# Reshaping a minibinder against a PIN-like protein

The target is a DUF5615 family PIN-like protein from Actinomycetota: MNFLVDECLSPTIAAVLRNAGHDAVHVSVLGMAGQSDDAVMAAARVRNCVVVSADTDFGELLARTNAPLPSVVLYRGREVAPTVLAELLLANLDQFDQALEHGAIVVILDDRIRVRALPLGTDREQG

The starting design is an 86-residue minibinder: QRFLRELRAGDEGIRYAPADPNDPDSDIYYASHRVRPPGSDEPVFNVYRLSREAFERLLPFFALRGASEEERRRAIREFERRLRSL

The predicted pose of the binder on its target:
Amino acid sequence: MNFLVDECLSPTIAAVLRNAGHDAVHVSVLGMAGQSDDAVMAAARVRNCVVVSADTDFGELLARTNAPLPSVVLYRGREVAPTVLAELLLANLDQFDQALEHGAIVVILDDRIRVRALPLGTDREQG
Amino acid sequence: QRFLRELRAGDEGIRYAPADPNDPDSDIYYASHRVRPPGSDEPVFNVYRLSREAFERLLPFFALRGASEEERRRAIREFERRLRSL
Repeated sequence: MNFLVDECLSPTIAAVLRNAGHDAVHVSVLGMAGQSDDAVMAAARVRNCVVVSADTDFGELLARTNAPLPSVVLYRGREVAPTVLAELLLANLDQFDQALEHGAIVVILDDRIRVRALPLGTDREQG
Repeated sequence: QRFLRELRAGDEGIRYAPADPNDPDSDIYYASHRVRPPGSDEPVFNVYRLSREAFERLLPFFALRGASEEERRRAIREFERRLRSL
């Protein structure tokens, strides 16, 4: 699976994912440090990458634009080292890898992982 | 890493990993299991951060090979109960 690790997270996460056999890069390797969230999302779409970030703005962007891709792994925990985030993702990845390939947001919290299909949408109600 | 892959492939019960896979004496472990409430399509996973001592006391709950779905649910409920008492 292809991963694009955002600037707010350590490049160590990308290294752990690569060692597990995934195609993972940190945005700094692409010369994208300091790029907007929109630019990171556009690059991920072009590269067929899942975005890995701790920036809640990615979730808000997906909700606002009703976008079906790219998929996002959003880390919202407070007490884990970069290797722990990567290990939690890898330990459970087979349980939602197809969802990530088709469009999903995976939210990793301190005590929980939640998976929601994209687009997030508000089509149940008018607003 | 290899240990996680062996459990993950054949076990829908409780999964676990050391917090640092390069430290054979990890002081922290993570455990997780899927929650499957009736009528819900949203996958949710409970995650637990365990001390090494708690992890070692809970070892019997991490391998449920050959168990029925009901036996797995019962084991998860007992695991959660025991966790609260630690």

The target site combines a helical surface, including Glu87, Ala91, Asp94 and Gln95, with a strand running from Arg112 to Arg116. The binder's fourth strand pairs with the latter through backbone hydrogen bonds. All structures and outcomes here are computed predictions, with no assay behind them.

Each variant makes substitutions in the current lead, the best binder so far. Residues belong to the binder unless marked as the target's.

## 1. Positions 8, 30 and 42

This variant has tyrosine in place of Arg8, isoleucine in place of Tyr30 and tyrosine in place of Glu42. Arg8 bonds to the target's Leu90 backbone and forms a salt bridge with its Asp94. Tyr30 rests on target Val84 and Leu88, and Glu42 on target Arg116.

The variant underperforms in silico and is dropped. It has no reliable placement on the target, possibly because both a charge pair and an aromatic contact are removed.

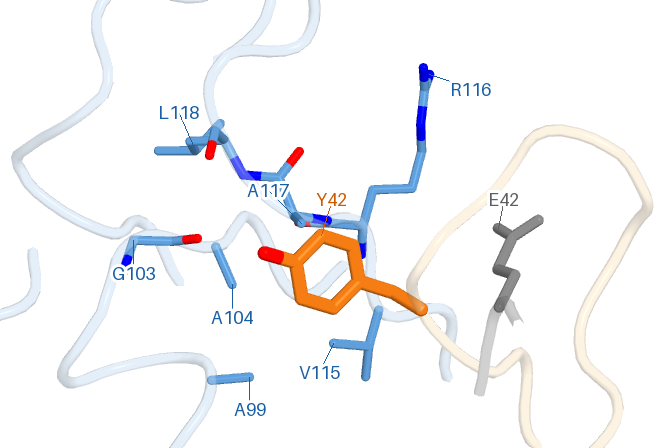
Tyrosine (orange) in place of Glu42 (gray), overlaid on the earlier pose, with target residues including Val115 and Arg116 in blue. These views use one predicted model apiece and draw its polar contacts as dashes; a bond that most other predictions lack is treated as absent in the text.

## 2. Positions 43, 45 and 47

The fourth strand takes tryptophan in place of Pro43, aspartate in place of Phe45 and lysine in place of Val47. The originals pair with the backbone of target Val115, Ile113 and Asp111, respectively, and Phe45 lies against target Gln95, Phe96 and Ile113.

The result is a predicted loss, with the binding mode unresolved. Burying a charge where the phenyl ring sat is a plausible cause, though not an isolated one.

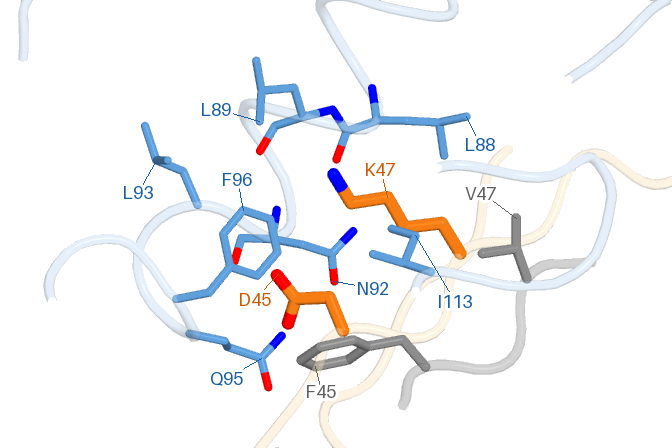
Aspartate in place of Phe45 and lysine in place of Val47, overlaid on the earlier pose near target Gln95, Phe96 and Ile113.

## 3. Positions 21 and 45

Histidine goes in place of Pro21, a loop residue touching target Glu87, and asparagine in place of Phe45.

Together they are expected to hurt, and no dependable complex emerges. Even a neutral polar side chain may be a poor match for the target's Phe96 and Ile113, although the loop change could also contribute.

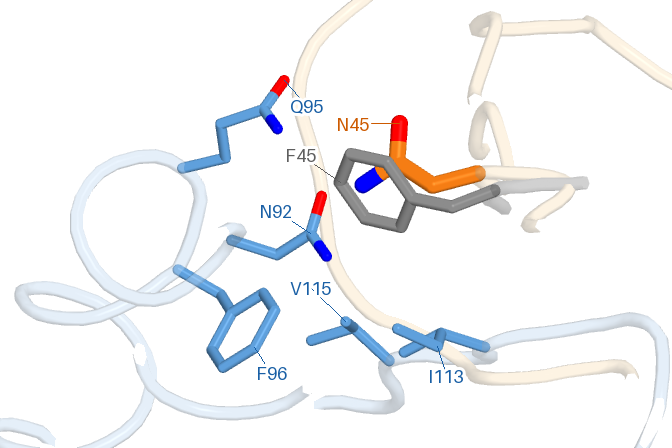
Asparagine in place of Phe45, overlaid on the earlier pose beside target Phe96 and Ile113.

## 4. Arginine at positions 1 and 42

Arginine appears in place of both Gln1, which has no lasting target contact, and Glu42, the loop residue against target Arg116.

This pair underperforms in silico. Its placement is uncertain, but repulsion from target Arg114 and Arg116 is a reasonable guess.

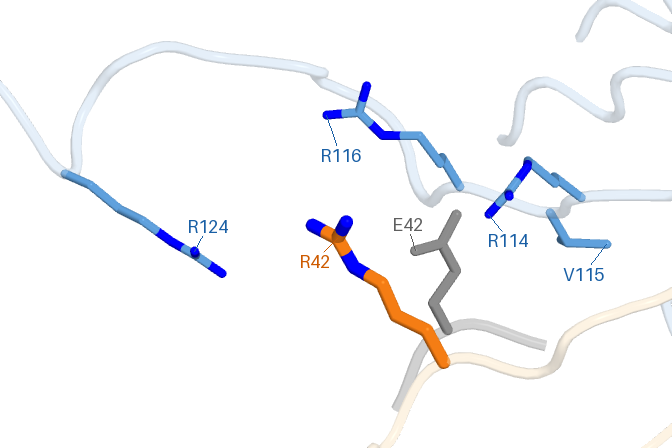
Arginine in place of Glu42, overlaid on the earlier pose near target Arg114 and Arg116.

## 5. Lysine at positions 1 and 42

The same loop positions now carry lysine in place of Gln1 and Glu42.

A predicted loss follows, without a trustworthy pose. Lysine shares arginine's charge, so the same repulsion may apply.

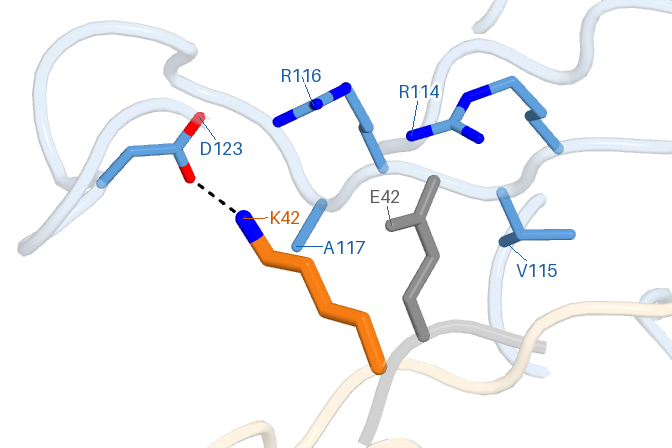
Lysine in place of Glu42, with target Arg114 and Arg116.

## 6. Position 4

The only substitution is valine in place of Leu4, a loop residue leaning on target Ala91.

It is expected to hurt, and leaves the binder's position in doubt. The shorter valine may fail to reach the small nonpolar surface that leucine covers.

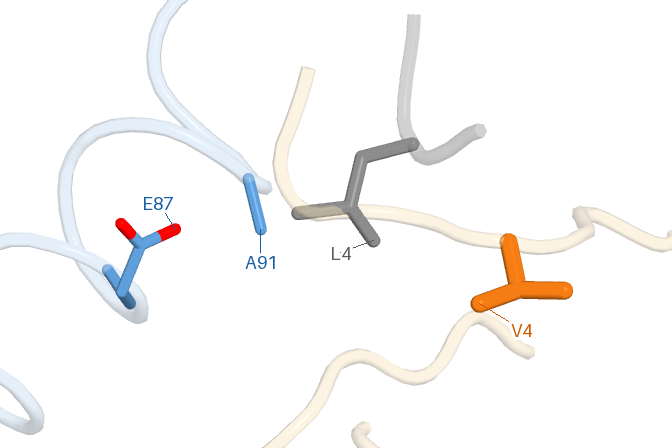
Valine in place of Leu4, overlaid on the earlier pose near target Glu87 and Ala91.

## 7. Positions 19 and 45

Tyrosine in place of Ala19, a loop residue grazing target Thr83 and Val84, accompanies aspartate in place of Phe45.

The variant underperforms in silico, so the starting design remains the current lead. No clear pose results. Every polar replacement of Phe45 has fared badly, suggesting that the ring matters, though each came with other changes.

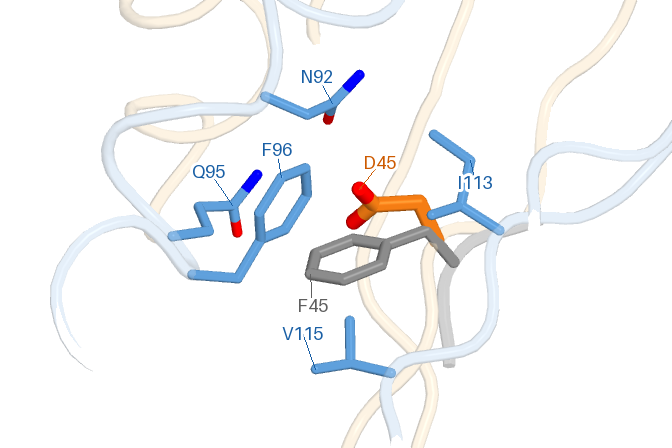
Aspartate in place of Phe45, overlaid on the earlier pose near target Phe96, Ile113 and Val115.

## 8. Positions 5 and 9

The first strand receives tyrosine in place of Arg5 and valine in place of Ala9. Neither original consistently touches the target.

This is a predicted gain and becomes the current lead. The new residues make no steady contact either, but the binder shifts. Ala19 and Tyr30 now meet target Glu87, Tyr30 with a hydrogen bond, while Pro21 leaves it. Tyr30 also parts from target Val84, and Ser32 loses its bond to target Asn92. Tyrosine and valine both suit strands, so the benefit may come indirectly through the fold.

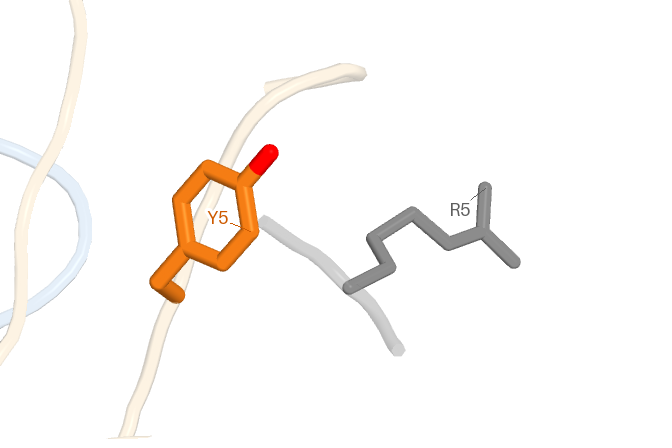
Tyrosine in place of Arg5, with the old binder overlaid on the new pose and no target residue near enough to draw.

## 9. Position 42

Aspartate goes in place of Glu42, which in the current lead touches target Arg116 and forms a salt bridge with it.

The shorter acid outperforms in silico and is kept. It stays against target Arg116 but loses the salt bridge, so the contacts do not explain the gain.

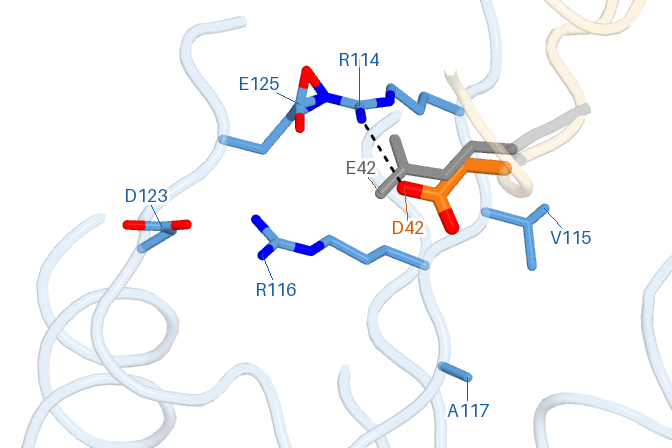
Aspartate in place of Glu42, with target Arg114 and Arg116.

## 10. Position 15

The second strand takes asparagine in place of Arg15. The arginine bonds to the target's Ala91 backbone, pairs with its Asp94 and lies against its Gln95.

The substitution is expected to hurt and is discarded. Asn15 keeps only a hydrogen bond to target Gln95. Elsewhere, Ala17 and Pro43 gain contact with target Ala91 and Val115, while Val47 loses target Asn92. Giving up target Asp94 probably outweighs the additions.

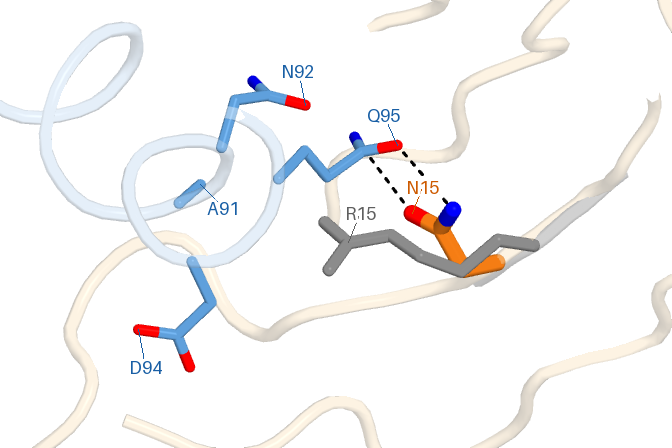
Asparagine in place of Arg15, with target Ala91, Asp94 and Gln95.

## 11. Positions 43 and 45

Here methionine stands in place of Pro43 and tyrosine in place of Phe45. The originals pair with the backbone of target Val115 and Ile113, respectively, and Phe45 touches both of these and target Gln95.

A predicted gain makes this the current lead. The backbone pairing and ring contacts persist, and Tyr45 adds a hydrogen bond to the target's Gln95 backbone. Keeping the ring while adding a hydroxyl likely helps, although Met43 may share the credit.

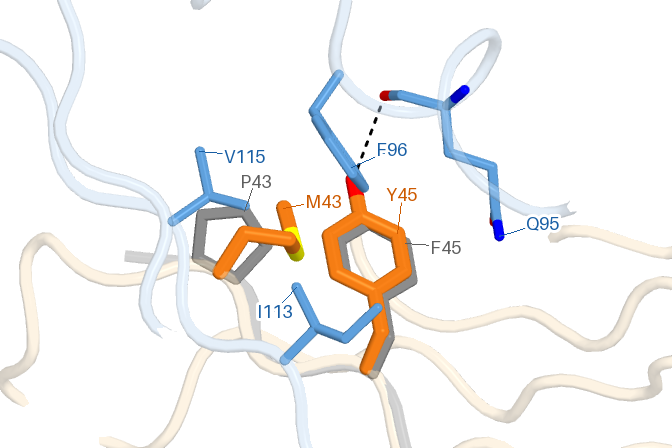
Tyrosine in place of Phe45 and methionine in place of Pro43, with target Gln95, Phe96, Ile113 and Val115.

## 12. Positions 15 and 42

Histidine in place of Arg15 comes with alanine in place of Asp42. Arg15 still engages target Ala91, Asp94 and Gln95, while Asp42 by now forms salt bridges with target Arg114 and Arg116.

The combination outperforms in silico and carries forward. His15 gives up arginine's salt bridge and backbone bond, but nestles against target Asp94 and Gln95 and hydrogen-bonds to both. Ala17 gains target Ala91. Ala42 merely touches target Arg116, but neighboring Asp41 takes up a salt bridge with that arginine, which may compensate for the missing acid.

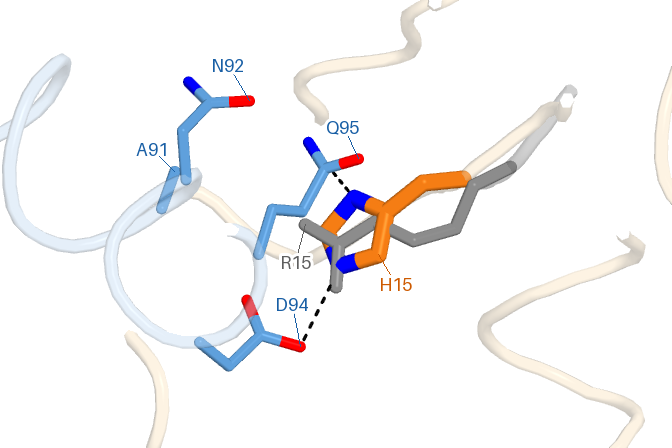
Histidine in place of Arg15, with target Asp94 and Gln95.

## 13. Positions 19 and 40

Tyrosine goes in place of Ala19 and arginine in place of Ser40. These loop residues only brush target Glu87 and Arg114, respectively.

The predicted loss is large, and no credible pose remains. Tyrosine might crowd the target helix, or arginine might repel the target's basic strand.

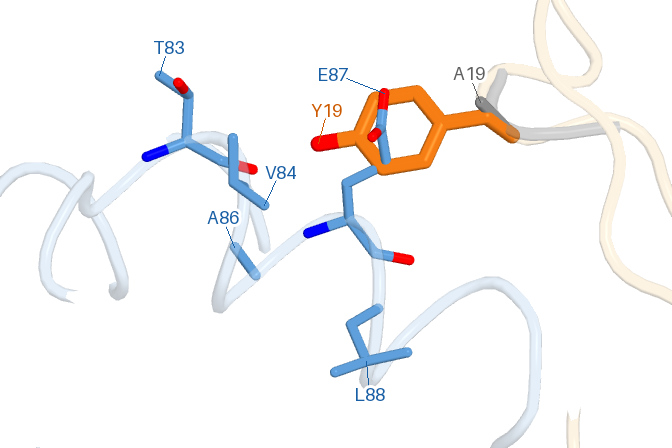
Tyrosine in place of Ala19, overlaid on the earlier pose near target Thr83, Val84 and Glu87.

## 14. Position 43

This variant has glutamate in place of Met43, whose backbone pairs with target Val115.

It underperforms in silico, so methionine stays. The backbone bond survives, but Asp41 no longer fits closely against target Arg116. Perhaps a charge is unwelcome beside the target's nonpolar Val115 and disturbs the adjoining binder loop.

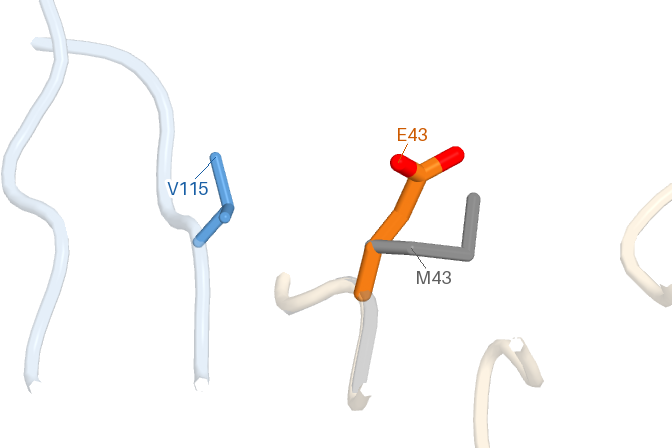
Glutamate in place of Met43, with target Val115.

## 15. Positions 19 and 46

Arginine in place of Ala19, at the fringe of target Glu87, joins glutamate in place of Asn46, which hydrogen-bonds to target Arg112 from the fourth strand.

These substitutions are expected to hurt badly and are left behind. Both look like charge matches, yet the binder has no convincing placement. Bulk at position 19 or loss of the asparagine's bond could be responsible.

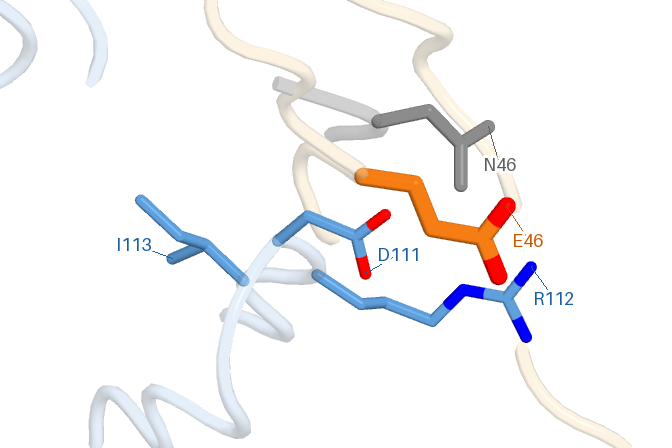
Glutamate in place of Asn46, overlaid on the earlier pose near target Asp111, Arg112 and Ile113.

## 16. Positions 16, 34 and 42

The substitutions are methionine in place of Tyr16, serine in place of Arg34 and glutamate in place of Ala42. Tyr16, on the second strand, has no stable target contact. Arg34, on the third, skims target Gln95, and Ala42 touches target Arg116.

The variant brings a predicted gain and is retained. Met16 and Ser34 engage the target no more than their predecessors. Glu42 reaches target Arg114 and Arg116, forming a salt bridge with the former. With Asp41 serving the latter, each arginine has an acidic partner, a likely but unisolated reason for the gain.

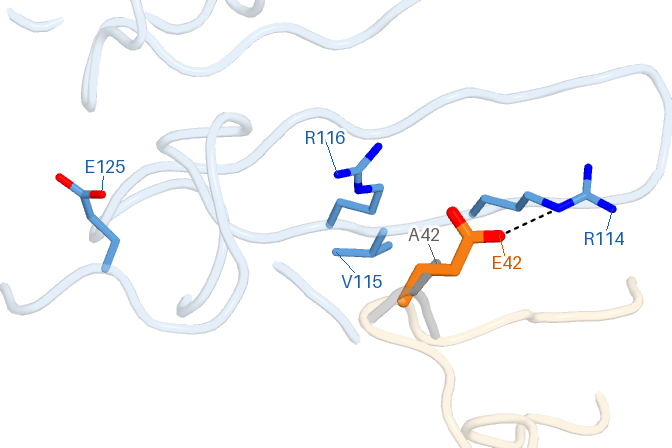
Glutamate in place of Ala42, with target Arg114 and Arg116.

## The resulting design and what the target wants

Variant 16 is the best overall and far outperforms the starting design in silico: QRFLYELRVGDEGIHMAPADPNDPDSDIYYASHSVRPPGSDEMVYNVYRLSREAFERLLPFFALRGASEEERRRAIREFERRLRSL

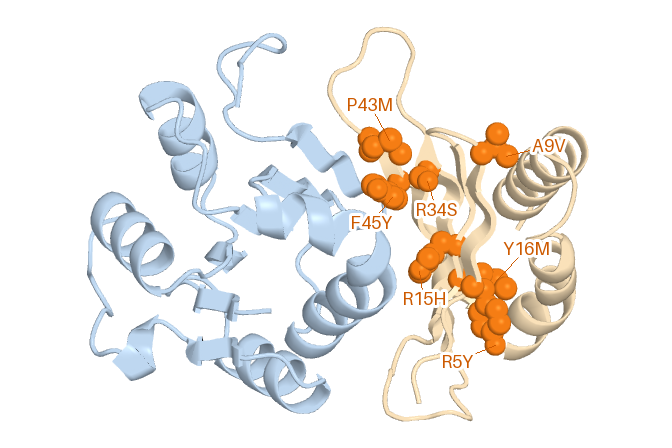
The final complex, with the target pale blue, the binder pale orange and side chains that differ from the start as orange spheres.

This interface is modelled with confidence. The predictions favor a binder strand whose positions 43, 45 and 47 pair with the backbone of target Val115, Ile113 and Asp111. They favor an aromatic ring at 45, where tyrosine covers target Phe96, Ile113 and Val115 and bonds to the target's Gln95 backbone. Methionine is preferred to glutamate at 43, and Asn46 supplies a polar partner for target Arg112.

Along the target's helical surface, the favored design keeps Leu4 and Tyr30 for packing, with a side chain at 15 that engages both target Asp94 and Gln95. Acids at 41 and 42 complement target Arg116 and Arg114, although the preferred residue at 42 appears to depend on its surroundings.

The predictions argue against valine at 4 and asparagine at 15. Less directly, since these came in combination, they also disfavor small polar residues at 45, bulky ones at 19, and positive charge at 40 or 42.